Q: The target is a bacterial nuclear transport factor 2 family protein, and the binder is a nanobody.

Target: MTPEEQLIQRYFEAFNRHDIEGVMACFHDHPLIVDSEGRRFEGREEVRRHYETSFALFPDGRCDLRLLTGHDGHGVAESLFHGTRPREGKVVEALGAEVVEVVNDKIKEIRDYHRPAPAKAA

Starting design: EVQLVESGGGLVQAGGSLGLSCSASGLIFSTAMFGWYRQAPGKQREFVARITDSGNTLYADTVKGRFTISRDNAKNTVYLQMNSLKPEDTAVYYCSSIDSEDRLYWGQGTLVTVSS

Backbone model:
């Protein structure tokens, strides 16, 4: 495993434990997330709030990592997100990929390309 | 400005009960979801309970059967009734809210100490 792949794997492990401090420990001092709708979350406070919101919306939420590759400050991770929509009570599965930029052994940027999937009845 | 204000924290003996309240302002209460989280010293904040705008509830396994979340839309208030308290329930308890646009808000917290 490359350092980039090890970092991204730790990020997914922390995400799946809903471990906000573990997630944030993977991020650079000046991170950026661009989600699948083009929304930008800039800096540690916005990035933290992004994940806290995800954990609050999907208490059962997790990403099953499928493919991971990374080297030379770049990574791509394909994963399947699972969660239950709180307002509808419907299971959601969303396949997608994240393009990750790594600087100084920290995640500097994530561009998220998860596809919307049809909700399944809970 | 959205404000969430917890109250009702304090010192209680093991086996006892305590009710927490969270007053919400600056959002449309009836369309918001609310939750309770707690953070013990040296530990990460953890999920306790959540209530949706339609009244559906979810509880962490560690509190199921002992804690009850409820809401009063007329008073813009969310409650956490905590029964059969244990020393491991000692924590700062935080109210949270997710509005209809999925924006997350936090209260300042109220301390609950459970002594043996």
């Amino acid at each position: 495993m490359t350092p980039e792949e090890q970092l991204i794997q730790r990020y997914f492990e922390a995400f799946n434990r809903h471990d906000i401090e573990g997630v944030m420990a993977c991020f650079h001092d000046h991170p950026l997330i661009v989600d699948s709708e083009g929304r930008r979350f800039e800096g540690r406070e916005e990035v933290r709030r992004h994940y806290e919101t995800s954990f609050a919306l999907f208490p059962d939420g997790r990403c099953d990592l499928r493919l991971l590759t990374g080297h030379d400050g770049h990574g791509v991770a394909e994963s399947l997100f699972h969660g239950t929509r709180p307002r509808e009570g419907k299971v959601v599965e969303a396949l997608g990929a994240e393009v990750v930029e790594v600087v100084n052994d920290k995640i500097k940027e994530i561009r998220d390309y998860h596809r919307p999937a049809p909700a399944k009845a809970a | 400005e959205v404000q969430l204000v917890e109250s009702g924290g304090g010192l209680v003996q093991a086996g006892g009960s305590l009710g927490l309240s969270c007053s919400a302002s600056g959002l449309i209460f009836s369309t918001a979801m609310f939750g309770w989280y707690r953070q013990a010293p040296g530990k990460q904040r953890e999920f306790v309970a959540r209530i949706t705008d339609s009244g559906n509830t979810l509880y962490a396994d560690t509190v199921k059967g002992r804690f009850t979340i409820s809401r009063d839309n007329a008073k813009n208030t969310v409650y956490l009734q905590m029964n059969s308290l244990k020393p491991e329930d000692t924590a700062v308890y935080y109210c949270s809210s997710i509005d209809s646009e999925d924006r997350l808000y936090w209260g300042q917290g109220t301390l609950v100490t459970v002594s043996s």

How does the starting design sit?

A: Every structure here, and every gain, loss or tie, is computed rather than measured. Numbering runs sequentially along each chain, with no antibody scheme.

The binder's CDR3 lies against a target helix, with I98 on target A56 and L57, and L104 on target E52, T53 and A56. Target R87, in a loop, forms salt bridges with binder D53 and D102 and hydrogen bonds with the backbone of binder T31 and D99. Binder L58 rests on target P59.

Q: What happens to predicted binding if we go with S100D/L104Y?

A: It gets far weaker. Binder S100 only grazes target R87, while L104 sits on the helix. The mutant has no reliable pose. Tyrosine may be too bulky there, but either mutation could be responsible.

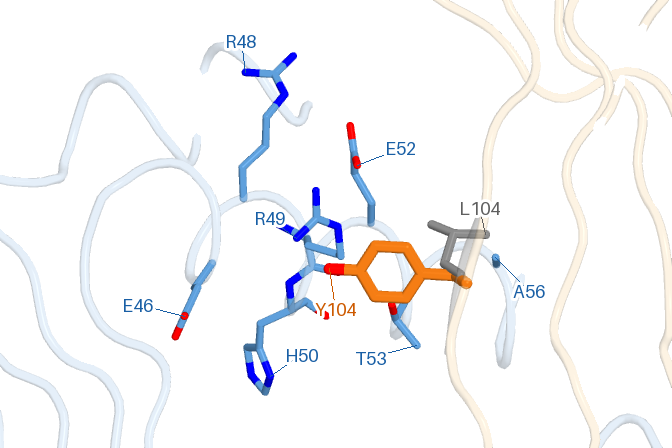
L104Y overlaid on the earlier pose near target E52, T53 and A56, with the old side chain gray, the new one orange and target residues blue. Here and below, any dashes link polar atoms that lie close in one sampled model; the text goes by what most predictions agree on, which may be fewer bonds.

Q: Up, down, or flat: modelled binding after D53T?

A: Flat, so the starting design remains the incumbent. The salt bridge to target R87 gives way to a hydrogen bond with its backbone. That bond, with added packing on target P59 and D60, may offset the lost charge pairing.

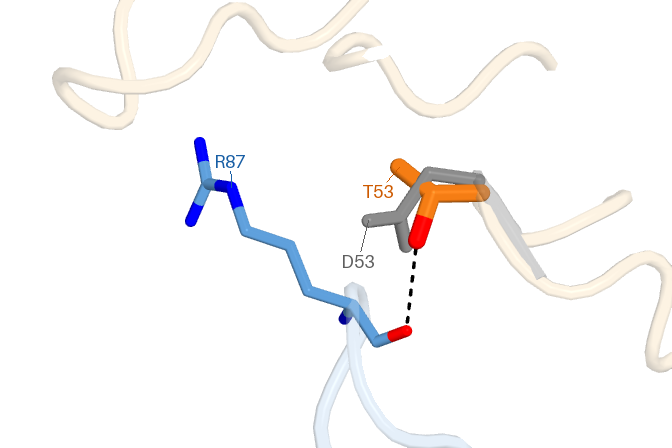
D53T beside target R87, with the old binder overlaid on the new pose.

Q: Weaker or stronger: the prediction for I98Y?

A: Much weaker. Isoleucine fits against target A56 and L57, whereas the mutant cannot be placed with confidence. A large ring with a polar tip probably suits this small nonpolar patch poorly.

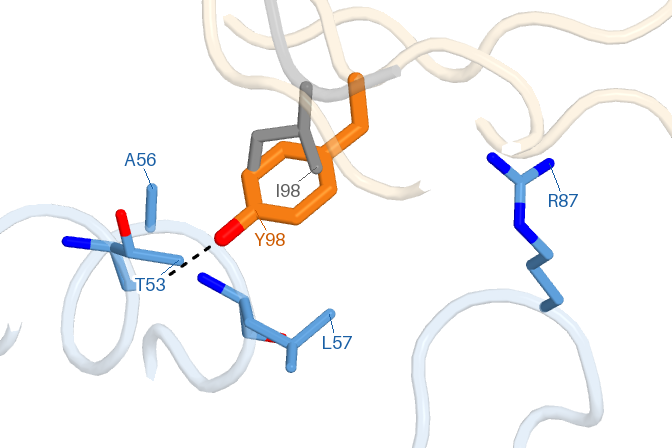
I98Y with target T53, A56, L57 and R87.

Q: What happens if we go with L104R?

A: Predicted binding falls sharply. Leucine covers target E52, T53 and A56, and arginine yields no dependable pose. It could in principle pair with that glutamate, but the spot seems to prefer compact nonpolar packing.

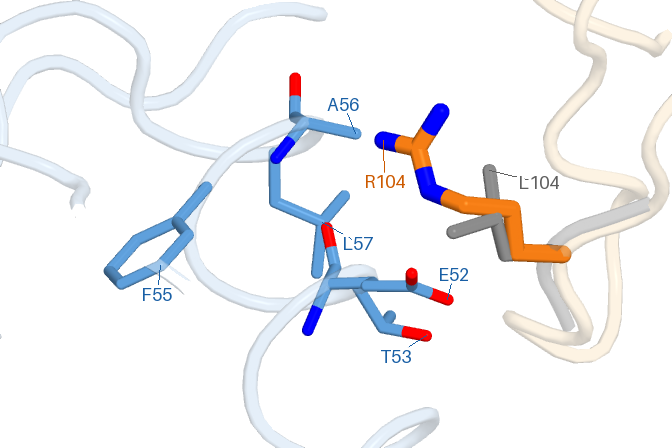
L104R overlaid on the earlier pose, near target E52, T53 and A56.

Q: Up, down, or flat after I98S/D102H?

A: Far down in the prediction. Serine removes most of the side chain that meets target A56 and L57, and histidine removes a negative charge paired with target R87. No convincing pose emerges, and the two effects cannot be separated.

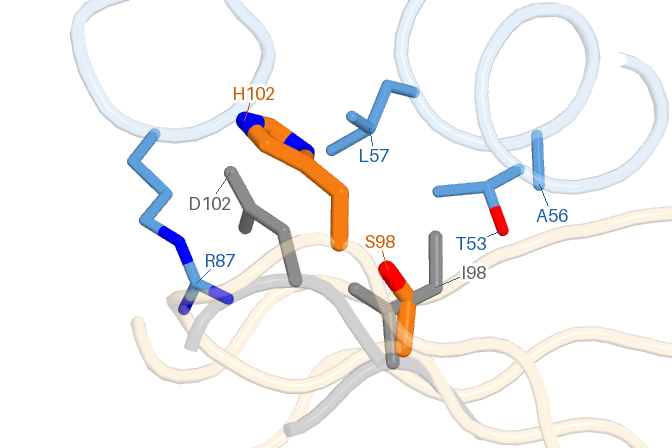
I98S/D102H overlaid on the earlier pose, near target A56, L57 and R87.

Q: Weaker or stronger: the binder with D99E/L104T?

A: Much weaker, as modelled, and its placement is uncertain. Binder D99 holds target R87 through its backbone, which glutamate could also do. Threonine offers the helix less nonpolar surface than leucine, making L104T a plausible but unproven cause.

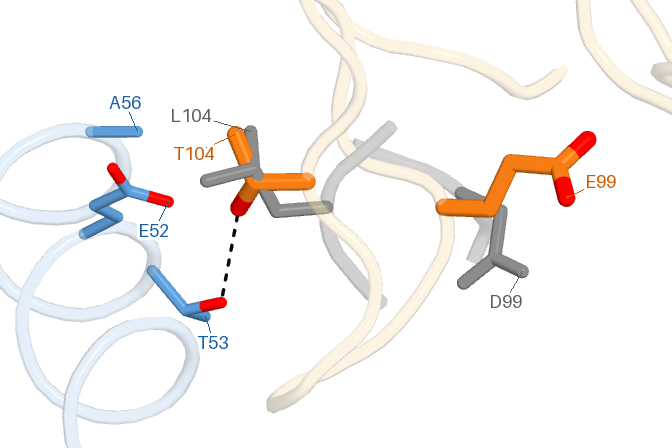
D99E/L104T with target E52, T53 and A56.

Q: What does D99P do to binding?

A: It is predicted to get weaker. Proline restricts the backbone and lacks an amide hydrogen, so it may disturb CDR3 and its bond to target R87. Without a trustworthy pose, that remains an inference.

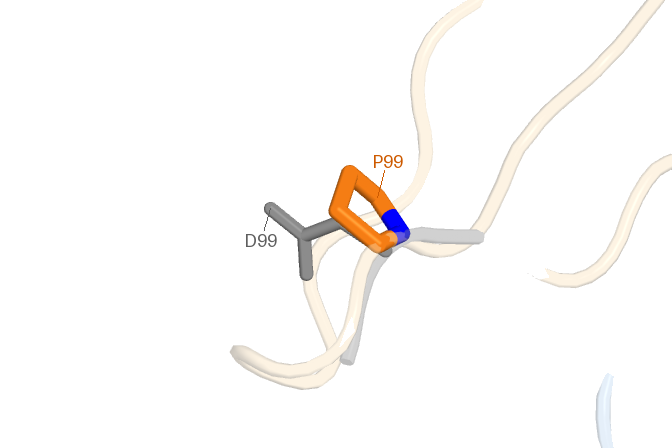
D99P, with no target residue close enough to be drawn.

Q: Up, down, or flat: expected binding after T52S/D99T?

A: Up, and this mutant becomes the incumbent. Binder T52 only brushes target P86, but serine packs against it and hydrogen-bonds to its backbone. Binder T99 has no steady contact, giving up the bond to target R87. Elsewhere, binder F47 and R50 meet target P59, and R50 bonds to the backbone of target L57, while binder M33 and D102 lose some packing. The smaller serine may let CDR2 settle closer, though neither mutation can be credited alone.

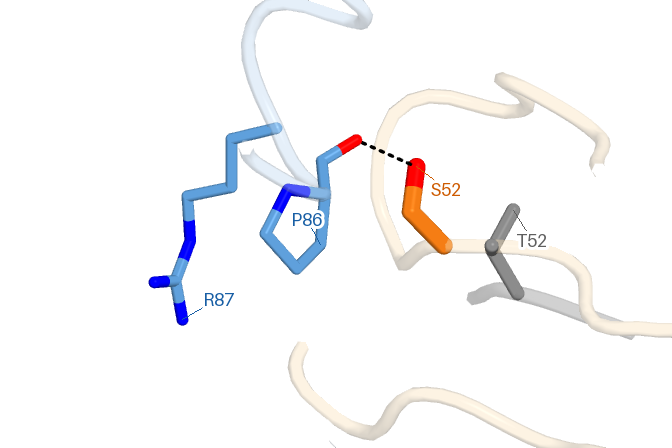
T52S with target P86 and R87.

Q: Weaker or stronger: that incumbent with D53L/S54T?

A: Far weaker, by prediction. Leucine still touches target R87 but cannot form the salt bridge, and threonine loses serine's bond to that arginine's backbone. Binder S52 and N56 also lose their bonds to the loop. A salt bridge gained by binder D102 apparently cannot compensate.

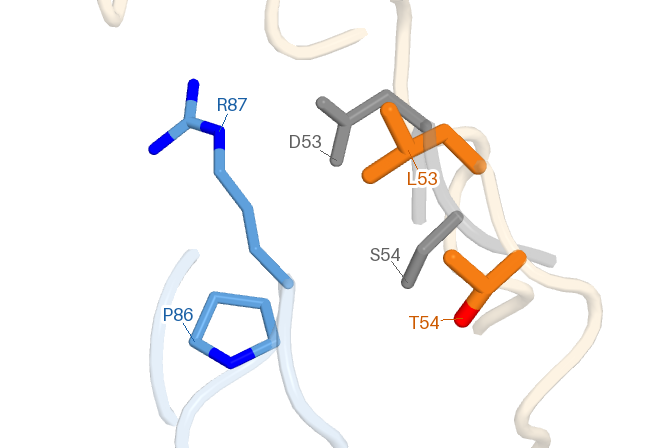
D53L/S54T with target P86 and R87.

Q: What happens to modelled binding with L58F?

A: It gets weaker. Leucine lies against target P59 and D60, while phenylalanine keeps no consistent contact. Both are nonpolar, so shape is probably what matters.

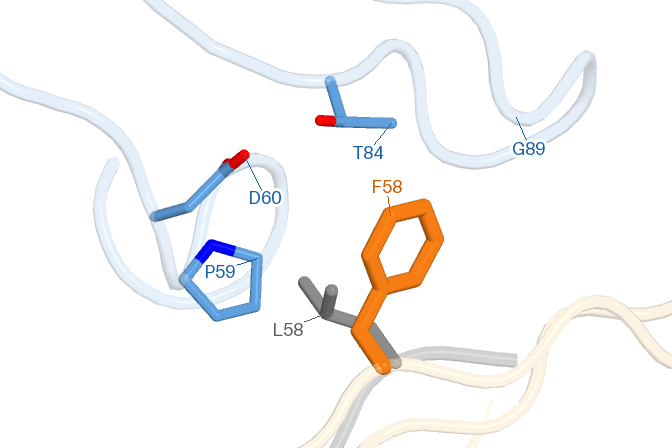
L58F with target P59, D60, T84 and G89.

Q: Up, down, or flat after I98T?

A: Predicted binding goes down. Threonine hardly reaches target A56 and L57, which isoleucine covers. Binder M33 picks up target L57 and binder R50 bonds to the backbone of target T84, but the shorter, more polar side chain seems to leave the patch underfilled.

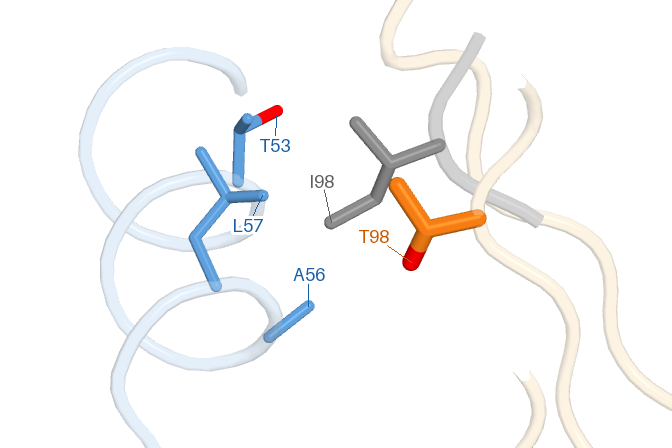
I98T with target T53, A56 and L57.

Q: Weaker or stronger: the binder with L58E?

A: Much weaker in the prediction, with no settled pose. Glutamate replaces the leucine on target P59 and D60, plausibly sacrificing nonpolar contact and bringing two negative charges together.

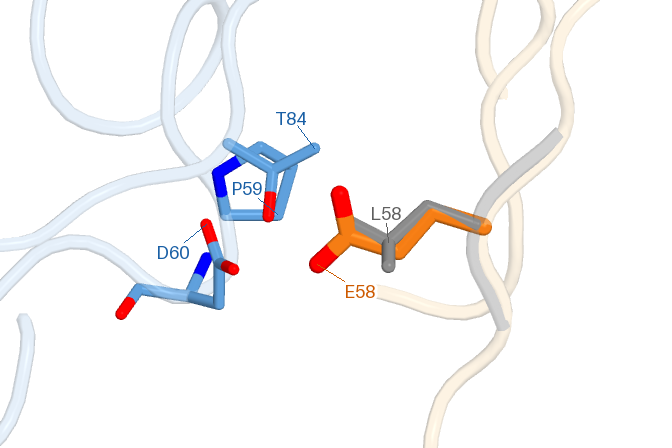
L58E overlaid on the earlier pose, near target P59, D60 and T84.

Q: What happens if we go with R50H/L104I?

A: Computed binding gets far weaker. Histidine stays against target P59 and P86 but lacks arginine's bond to the backbone of target L57. Isoleucine keeps target A56 and loses E52. Either loss could matter, and renewed contacts with target R87 elsewhere do not rescue the mutant.

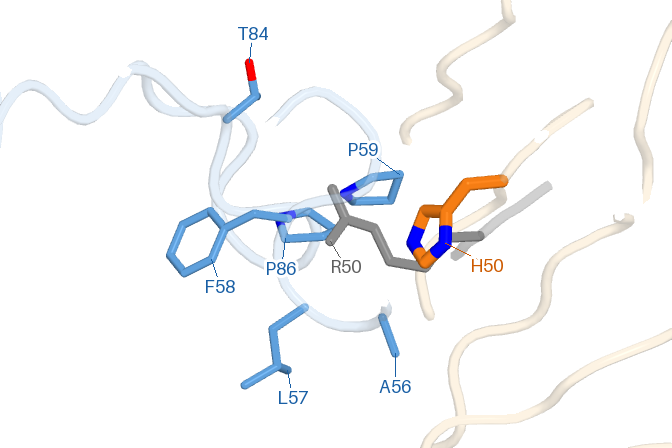
R50H with target L57, P59 and P86.

Q: Up, down, or flat: predicted binding after R50Y/S52Y?

A: Steeply down. Binder Y50 retains only target P59, while binder Y52 spreads over target T84, P86 and G89. Both positions lose their hydrogen bonds to the target's backbone, as does binder N56. Aromatic packing appears a poor substitute.

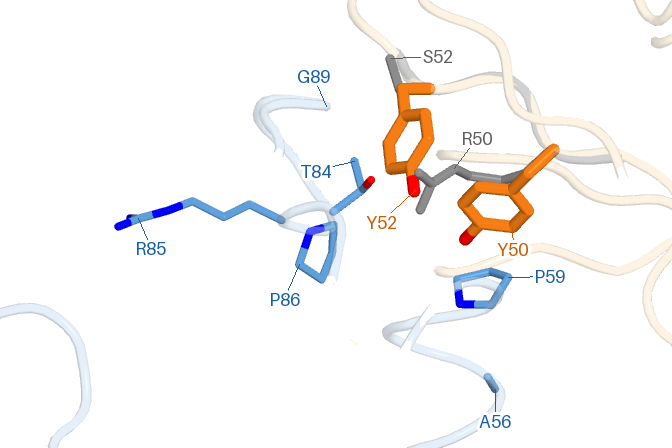
R50Y/S52Y near target P59, T84, P86 and G89, with the old binder overlaid on the new pose.

Q: Weaker or stronger with S52Y alone?

A: Far weaker, as modelled, so this mutation is damaging even with binder R50 intact. Serine fits closely against target P86, and tyrosine gives no credible pose, suggesting there is little room for a ring.

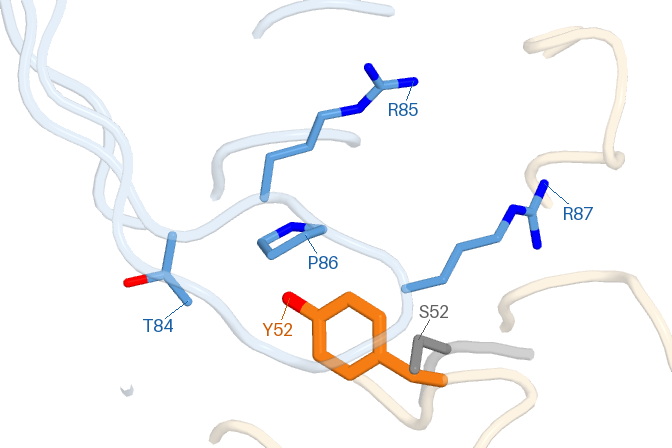
S52Y with target T84, R85, P86 and R87.

Q: What happens to predicted binding with I98L?

A: It improves, and the mutation is carried forward. Leucine keeps target L57 but no longer packs against A56. Meanwhile, binder M33 gains target L57 and binder S54 packs against target R87. The same size with different branching may seat the binder better, though the contacts explain this only partly.

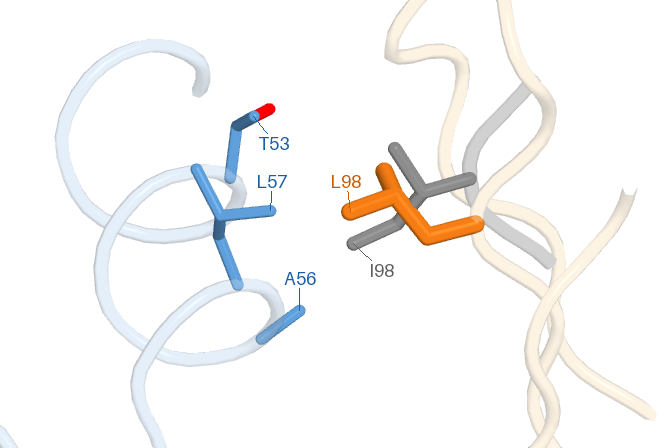
I98L with target T53, A56 and L57.

Q: Which design comes out best overall?

A: The one carrying T52S/I98L/D99T. It is predicted to bind far better than the start, with moderate confidence in its interface.

Final design: EVQLVESGGGLVQAGGSLGLSCSASGLIFSTAMFGWYRQAPGKQREFVARISDSGNTLYADTVKGRFTISRDNAKNTVYLQMNSLKPEDTAVYYCSSLTSEDRLYWGQGTLVTVSS

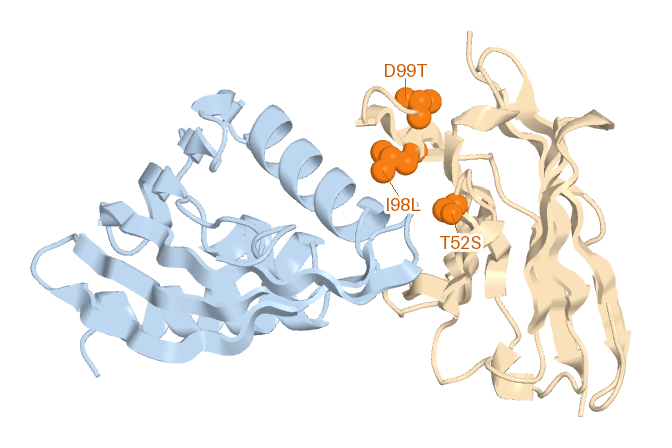
The final complex, with the target pale blue, the binder pale orange and the T52S/I98L/D99T side chains as orange spheres.

Q: What does this target want from a binder?

A: The predictions favor medium-sized aliphatic side chains at the packing sites: binder L98 on target L57, binder L104 on target E52 and A56, and binder L58 on target P59 and D60.

They also favor a polar CDR2 that grips the target's backbone. Binder R50 bonds to target L57, the small binder S52 to target P86, and binder S54 and N56 to target R87. Binder D53 pairs with that arginine's charge, although threonine does about as well. Binder M33, Q44 and F47 add contacts whose importance is untested.

The predictions disfavor aromatic rings at binder positions 52, 58 and 98, a shorter polar residue at 98, glutamate at 58, arginine at 104 and proline at 99. Mutants that give up CDR2's hydrogen bonds also fare poorly, even when they gain packing.